Side chains at the interface of a nanobody and a CHRD domain-containing protein

The target is a CHRD domain-containing protein from Bacillales, or possibly one domain of it: MEQFFIADLKGQNEVPPVDSDAFGVAKFVANKSCTKIKFVLKVNNIDNFVQAHIHKGDRDENGPVLVFLFGADLATLSEQNGITTRKGVVTGVITDDDIVKNDVGVKCVSDLLELMREERTYVNVHTEQNLAGEIRGQIVSTKRRRPHR

The starting binder is a 125-residue nanobody: QVQLVESGGGLVQAGGSLRLACIASGRTFSIYEMAWFRQAPGKEREFVAAIDWDGDFTYYGESVKGRFTISRDNAKNTVYLQMNRLKPEDTAVYFCAASTSKHGFVQLLSGYAFWGQGTQVTVSS

Folding the sequences together gives this model.
């Protein structure tokens, strides 16, 4: 049975809060076998966008990166110009190979989904001016079957 | 290497319709993301539409949303662009593009590694 998730990204959700005009939404759909998660990340009014991640963490804490949704590691971040756009759409598919090595026990997509169902993960977008994060949203389960266009 | 070949372009009157096709050839190109871009004379290449490898996610440029539909037939390694209610502003060379990147911006040229030669669409008033 497919599972659906959403995150509403705002600067006020960062820890500590960030004053930003940017906002976004991320939608996720996991396949029945829990081996893939398709995602769409829509961002608005973003300046100097360099990376987006799924992190482990509750709403009031910062935690380790589990997945890169977009961007390169920190070395590439220091060598690239961020993307500025009024509207941007990032898509992809998360598989086991996308799971960043971590100390919190997430080895595969199934482990990640367990945390997502428990609302213990968040999405954020990192910018050149806010390297720790510009906009953020907790990932929560939803009843929608698939992300809409 | 994968080769992309567009077809279906031509001359059409404003308000008319055209259907473009793009056929991928070569070894199985794992189709993560396919897109259409267009370039009018004297302008930069602009994003038109994109579709992920199994068709679950589709995305459109604002100027074509509601008029154009992207679709794909993976059995034929083909992506289509159905263009309805065409306007003179839609006149351009239309390019098919394919991404090898797993995660990327659908709107950016840099997200696509393979490109067709293009097909001309001309919309007369």
């Amino acid at each position: 049975m497919e599972q659906f998730f959403i995150a509403d990204l705002k600067g006020q959700n960062e820890v500590p809060p960030v004053d930003s005009d940017a906002f976004g939404v991320a939608k996720f759909v996991a396949n029945k076998s829990c081996t893939k998660i398709k995602f769409v990340l829509k961002v608005n009014n973003i300046d100097n966008f360099v990376q987006a991640h799924i992190h482990k963490g509750d709403r009031d804490e910062n935690g380790p990166v589990l997945v890169f949704l977009f961007g390169a590691d920190l070395a590439t971040l220091s060598e690239q110009n961020g993307i500025t756009t009024r509207k941007g759409v990032v898509t992809g598919v998360i598989t086991d190979d996308d799971i960043v090595k971590n100390d919190v026990g997430v080895k595969c997509v199934s482990d990640l989904l367990e945390l997502m169902r428990e609302e213990r993960t968040y999405v954020n977008v990192h910018t050149e001016q806010n390297l720790a994060g510009e906009i953020r949203g907790q990932i929560v389960s939803t009843k929608r079957r698939r992300p809409h266009r | 290497q994968v080769q992309l070949v567009e077809s279906g372009g031509g001359l059409v009157q404003a308000g008319g319709s055209l259907r473009l096709a793009c056929i991928a050839s070569g070894r199985t190109f794992s189709i993560y993301e396919m897109a259409w871009f267009r370039q009018a004379p004297g302008k930069e290449r602009e994003f038109v539409a994109a579709i992920d490898w199994d068709g679950d996610f589709t995305y459109y440029g604002e100027s074509v949303k509601g008029r154009f539909t992207i679709s794909r037939d993976n059995a034929k390694n083909t992506v289509y662009l159905q263009m309805n209610r065409l306007k003179p502003e839609d006149t351009a060379v239309y390019f098919c593009a394919a991404s090898t990147s797993k995660h990327g911006f659908v709107q950016l040229l840099s997200g696509y590694a393979f490109w067709g030669q293009g097909t001309q669409v001309t919309v007369s008033s």

Residues are numbered sequentially along each chain, without an antibody numbering scheme. Nothing here has been tested at the bench: all structures and binding effects are computed.

The site lies mainly on the target's strands. The binder's CDR3 loop runs along target residues V89 to V93 and reaches a hydrophobic patch around F49, F70 and I83, while CDR2 sits by the target's K38. Each candidate makes one substitution in the parent sequence, meaning the best design so far, and is compared with it.

1. Is F57->K predicted to improve binding, or is it a liability? Result: It's a liability. In the parent, this CDR2 phenylalanine rests against the target's K38. A lysine would bring like charges together and remove the ring, but the candidate cannot be placed reliably on the target, so that explanation is tentative.

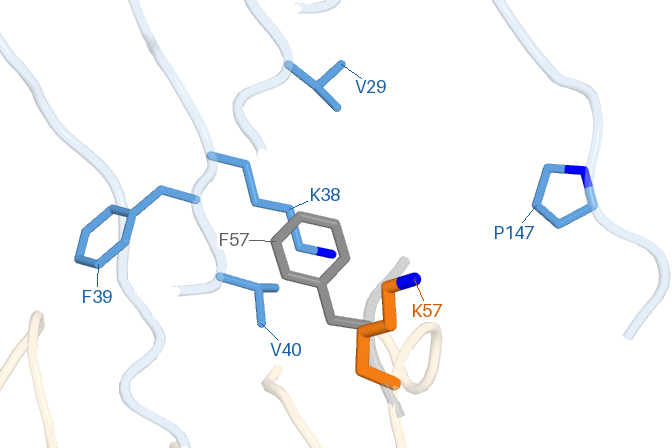
F57->K near target V29, K38 and V40, with the old side chain gray, the new one orange and target residues blue. In every panel, a dashed line is a polar contact in that particular model; the text goes by what most predictions agree on, which may be fewer bonds.

2. What is F105->V expected to do to binding? Result: It weakens binding. This CDR3 ring nestles among the target's F49, F70, I83, G88 and V90. Valine is probably too small to fill that space, although its own position is uncertain.

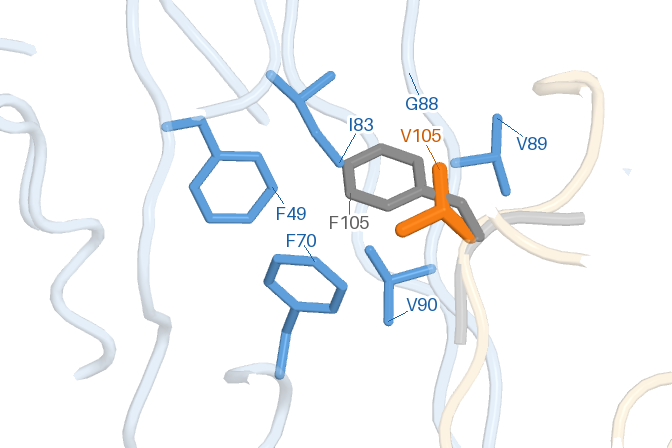
F105->V among target F49, F70, I83 and V90.

3. How would you summarise the predicted consequence of L108->V? Result: Reduced binding. The CDR3 leucine leans on the target's I83. Valine, one carbon shorter, may fall short of it, but no dependable complex emerges to show this.

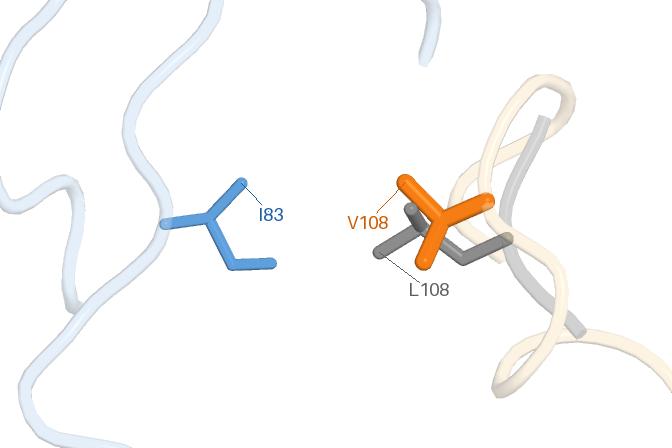
L108->V beside target I83.

4. Does F105->L weaken or strengthen the modelled association? Result: Weakens it. Again the binding arrangement is uncertain. Leucine is larger than valine and also hydrophobic, so the two candidates together suggest that the patch around the target's F49 and F70 favors a broad aromatic ring.

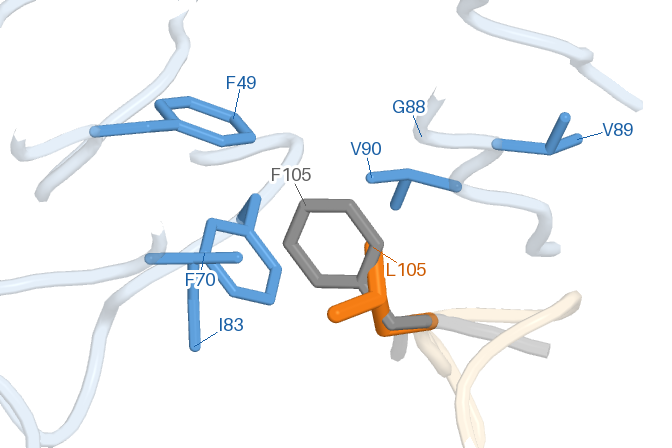
F105->L among target F49, F70, I83 and V90.

5. Is Q107->F a predicted improvement or a liability? Result: A liability. The CDR3 glutamine lies against the target's G88 and hydrogen-bonds to the backbone of K87 and V89. A phenylalanine side chain cannot form such bonds, a plausible cost, though the candidate's placement is unresolved.

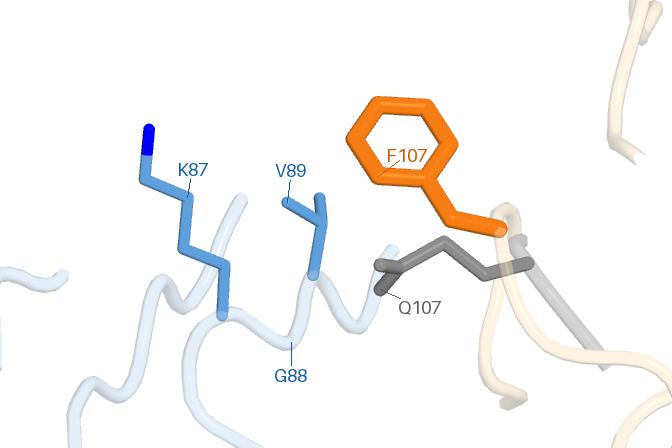
Q107->F beside target K87, G88 and V89.

6. What does D54->T do to computed binding? Result: It weakens it. This CDR2 aspartate forms a salt bridge with the target's K38, which uncharged threonine cannot do. With no trustworthy structure for the candidate, the lost charge remains only a likely cause.

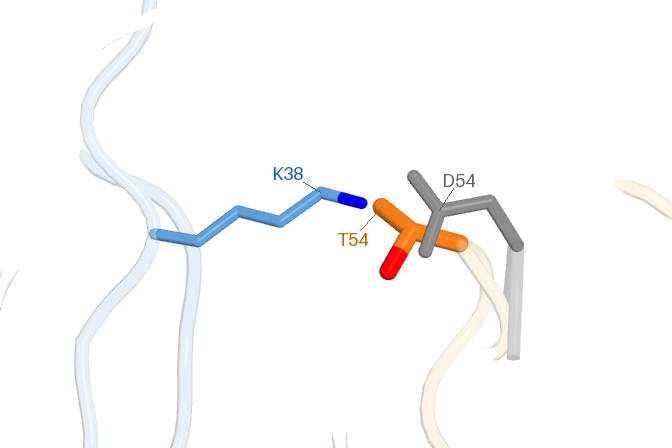
D54->T near target K38, with the two designs superimposed.

7. In brief, what is the predicted consequence of G55->W? Result: Greatly enhanced binding. The CDR2 glycine has no lasting target contact, whereas tryptophan lies against the target's V29 and K38. Its ring probably covers unused nonpolar surface, including the lysine's hydrocarbon stem.

The binder's E33 also trades a hydrogen bond to target T91 for a salt bridge with K38, its Y59 gains a hydrogen bond to T91, and its H103 stops packing against target L69. This candidate becomes the parent sequence.

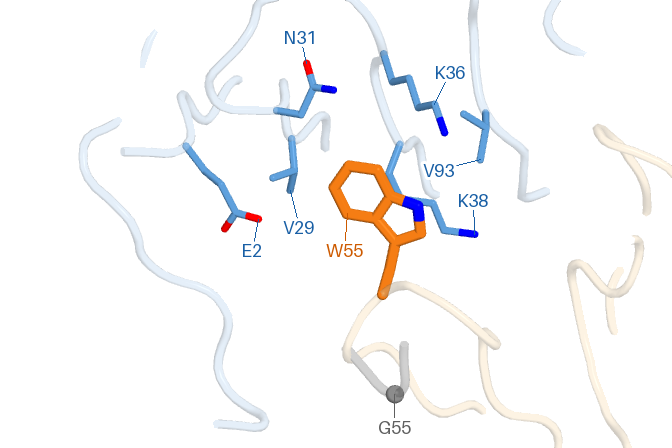
G55->W near target V29, K38 and V93, with the two designs superimposed.

8. Is F57->V expected to weaken or strengthen the association? Result: It weakens it greatly. In this parent, F57 spans the target's V29, K38 and V40. Valine only grazes K38, and the binder's E33 loses its salt bridge to that lysine. The ring's reach appears to matter. The parent is kept.

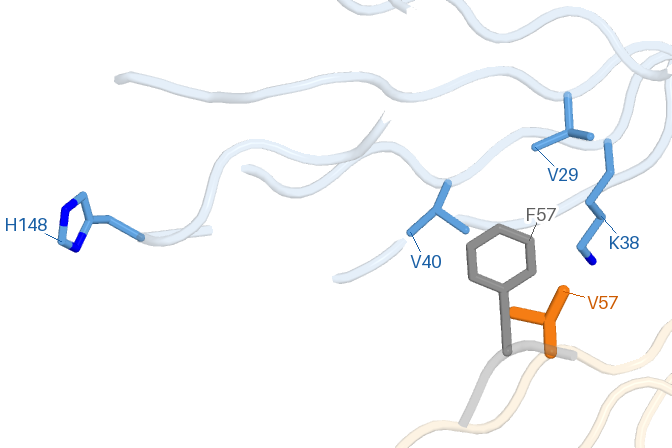
F57->V near target V29, K38 and V40.

9. Does F105->W improve modelled binding, or is it a liability? Result: It improves binding. Tryptophan keeps all of phenylalanine's partners and adds the target's V43, T85 and V89. The binder's L108 regains contact with target I83, while its Q107 loses the bond to K87's backbone. Alongside the valine and leucine results, this suggests a roomy pocket that a larger ring fills better. W105 joins W55 in the parent sequence.

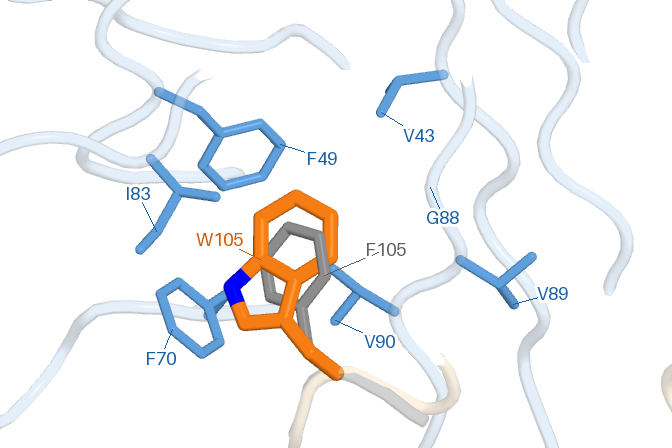
F105->W among target V43, F49, F70, I83 and V90.

10. What is G104->I predicted to do to binding? Result: It strengthens binding. Either residue at this CDR3 position makes a backbone-to-backbone hydrogen bond with the target's T91, so the direct contacts do not explain the gain. Isoleucine may hold the loop in an extended shape better than flexible glycine does.

Nearby, the binder's K102 gains a backbone bond with target V93 and its Q107 settles against V89. The binder's E33 loses its contacts with target K38 and T91, and H103 stops packing on V93. I104 is carried forward.

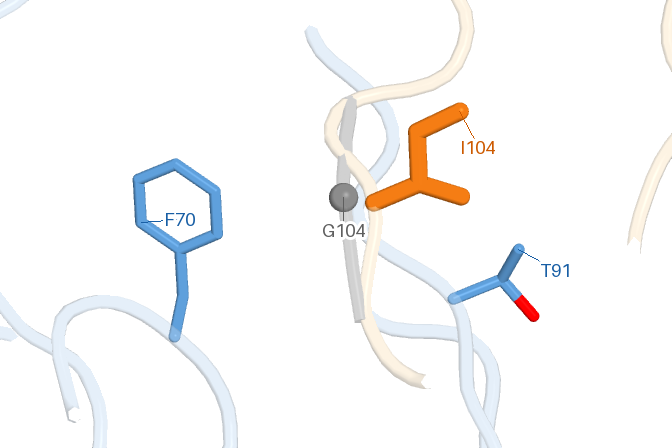
G104->I near target F70 and T91.

11. How would you sum up the computed effect of F57->K on this parent? Result: Reduced binding. In place of a ring spread over the target's V29, K38 and V40, the lysine just brushes V40. The binder's W55 also loses touch with target V93, hinting that the two CDR2 rings support each other.

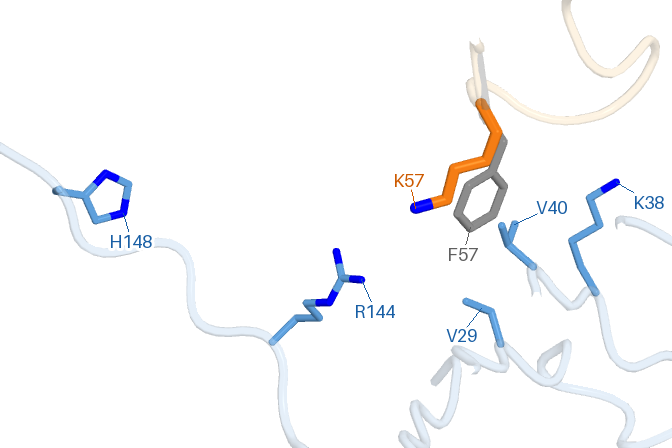
F57->K near target V29, K38, V40 and R144.

12. Does K102->Y weaken or strengthen the predicted association? Result: Weakens it. The CDR3 lysine forms a salt bridge with the target's D98, a hydrogen bond to T95 and a backbone bond with V93. Tyrosine merely rests on T95. This polar edge of the site seems to suit a positive charge better than a ring.

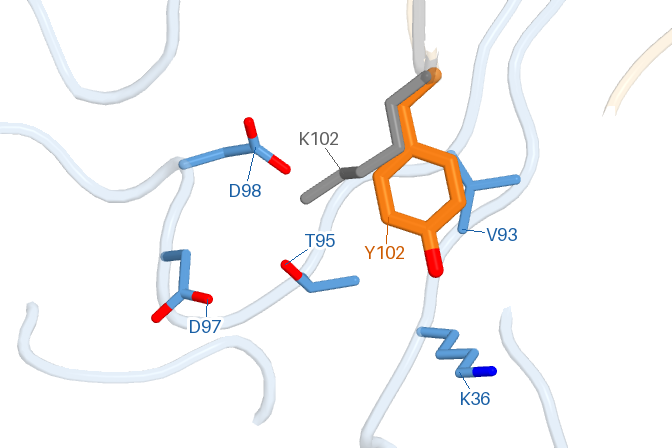
K102->Y near target V93, T95 and D98.

13. Is I104->L expected to improve binding, or is it a liability? Result: Neither; it's about neutral. Leucine keeps the backbone bond with the target's T91. The binder's K102 gains packing on target T95, while W105 loses it on T85. Isoleucine's particular branching therefore seems unnecessary, but I104 stays in the parent.

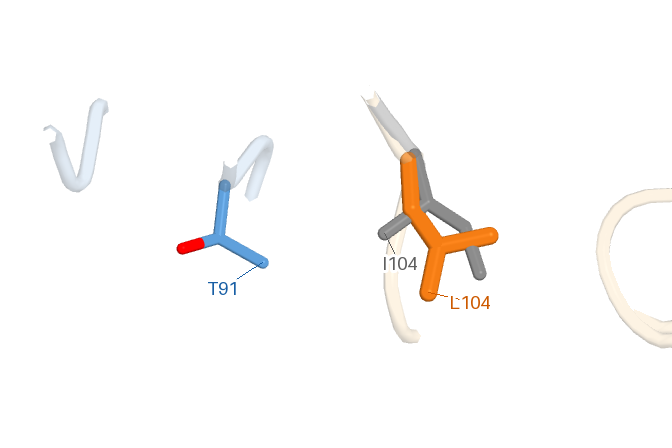
I104->L beside target T91.

14. What does D56->E do to predicted binding? Result: Nothing notable; binding holds roughly steady. This CDR2 aspartate forms salt bridges with target K38 and R146 in the starting design, but now only skims P147 and H148. Glutamate keeps the charge and finds no consistent partner, so little seems at stake. D56 stays.

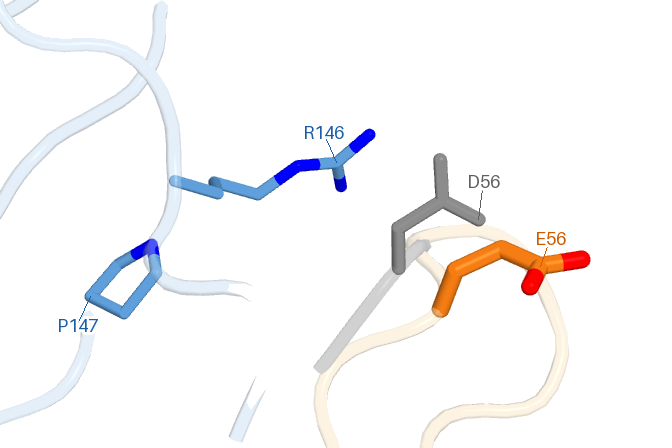
D56->E near target R146 and P147.

15. In short, what is the modelled consequence of I104->W? Result: Greatly reduced binding. Tryptophan keeps the backbone bond and adds packing against the target's T91 and G92, but the binder's Y59 loses its packing on target V40 and T91. The bulky ring may crowd Y59 aside, so that new contacts come at the expense of existing ones.

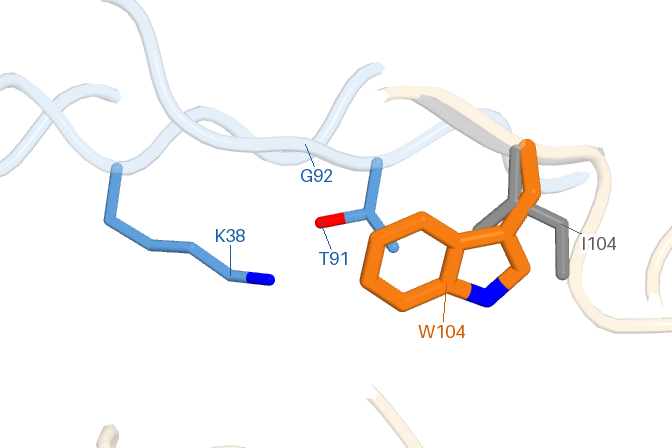
I104->W near target K38, T91 and G92.

16. Is F57->V predicted to weaken or strengthen the current parent's association? Result: It weakens it. Valine touches the target's P147 instead of V29, K38 and V40, and the binder's W55 again loses target V93. Neither a small hydrophobic side chain nor a long charged one appears to replace this ring.

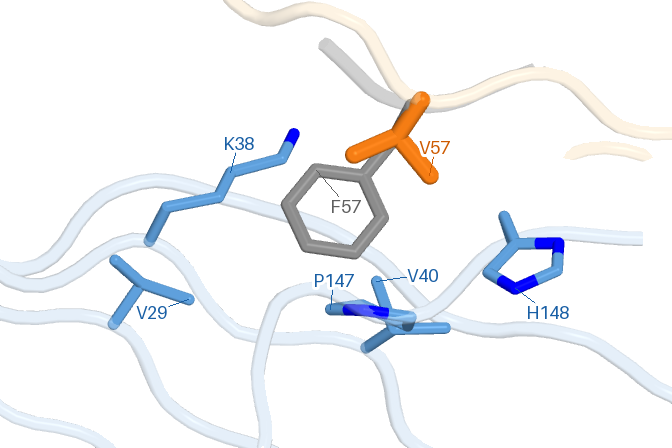
F57->V near target V29, K38, V40 and P147.

17. Does V106->S improve computed binding, or is it a liability? Result: It's a major liability. Serine preserves this CDR3 position's backbone bond and packing with the target's V89, but no longer packs on T91. The binder's Y59 loses its contact with V89 and its hydrogen bond to T91, and W55 shifts from target V29 to K36. A new bond from binder E33 to T91 does not compensate. Valine probably anchors a nonpolar cluster that small, polar serine cannot sustain.

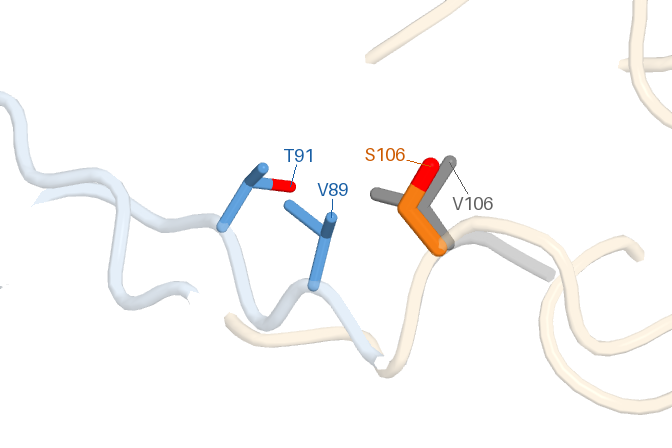
V106->S beside target V89 and T91.

The best design overall carries G55->W, G104->I and F105->W. It is predicted to bind far better than the start, with a confidently modelled interface: QVQLVESGGGLVQAGGSLRLACIASGRTFSIYEMAWFRQAPGKEREFVAAIDWDWDFTYYGESVKGRFTISRDNAKNTVYLQMNRLKPEDTAVYFCAASTSKHIWVQLLSGYAFWGQGTQVTVSS

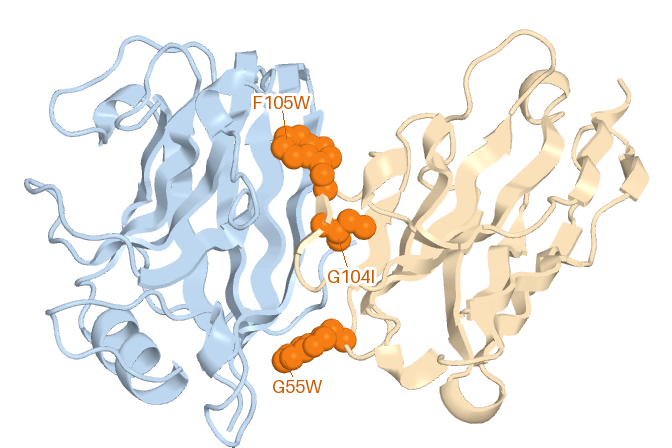
The final complex, with the target pale blue, the binder pale orange and side chains that differ from the start as orange spheres.

For this target, the predictions favor a CDR3 that pairs its backbone with the target's V89, T91 and V93. They favor tryptophan at binder position 105 to fill the hydrophobic pocket, a medium aliphatic residue at 104, and valine at 106. K102 supplies a positive charge for the target's D98, with more tentative support for keeping Q107 and L108.

In CDR2, they favor W55 and F57 over the target's V29, K38 and V40, with Y59 alongside. Position 56 accepts either acid. Keeping D54 is tentatively favored, although binder D52 supplies the final salt bridge to K38. Binder H103 and E62 also contact the target but are never varied.

The predictions argue against valine or lysine at 57, smaller side chains at 105, tyrosine at 102, serine at 106 and tryptophan at 104. Added bulk appears to help where there is room for it, and to hurt where it disturbs a neighbor's contacts.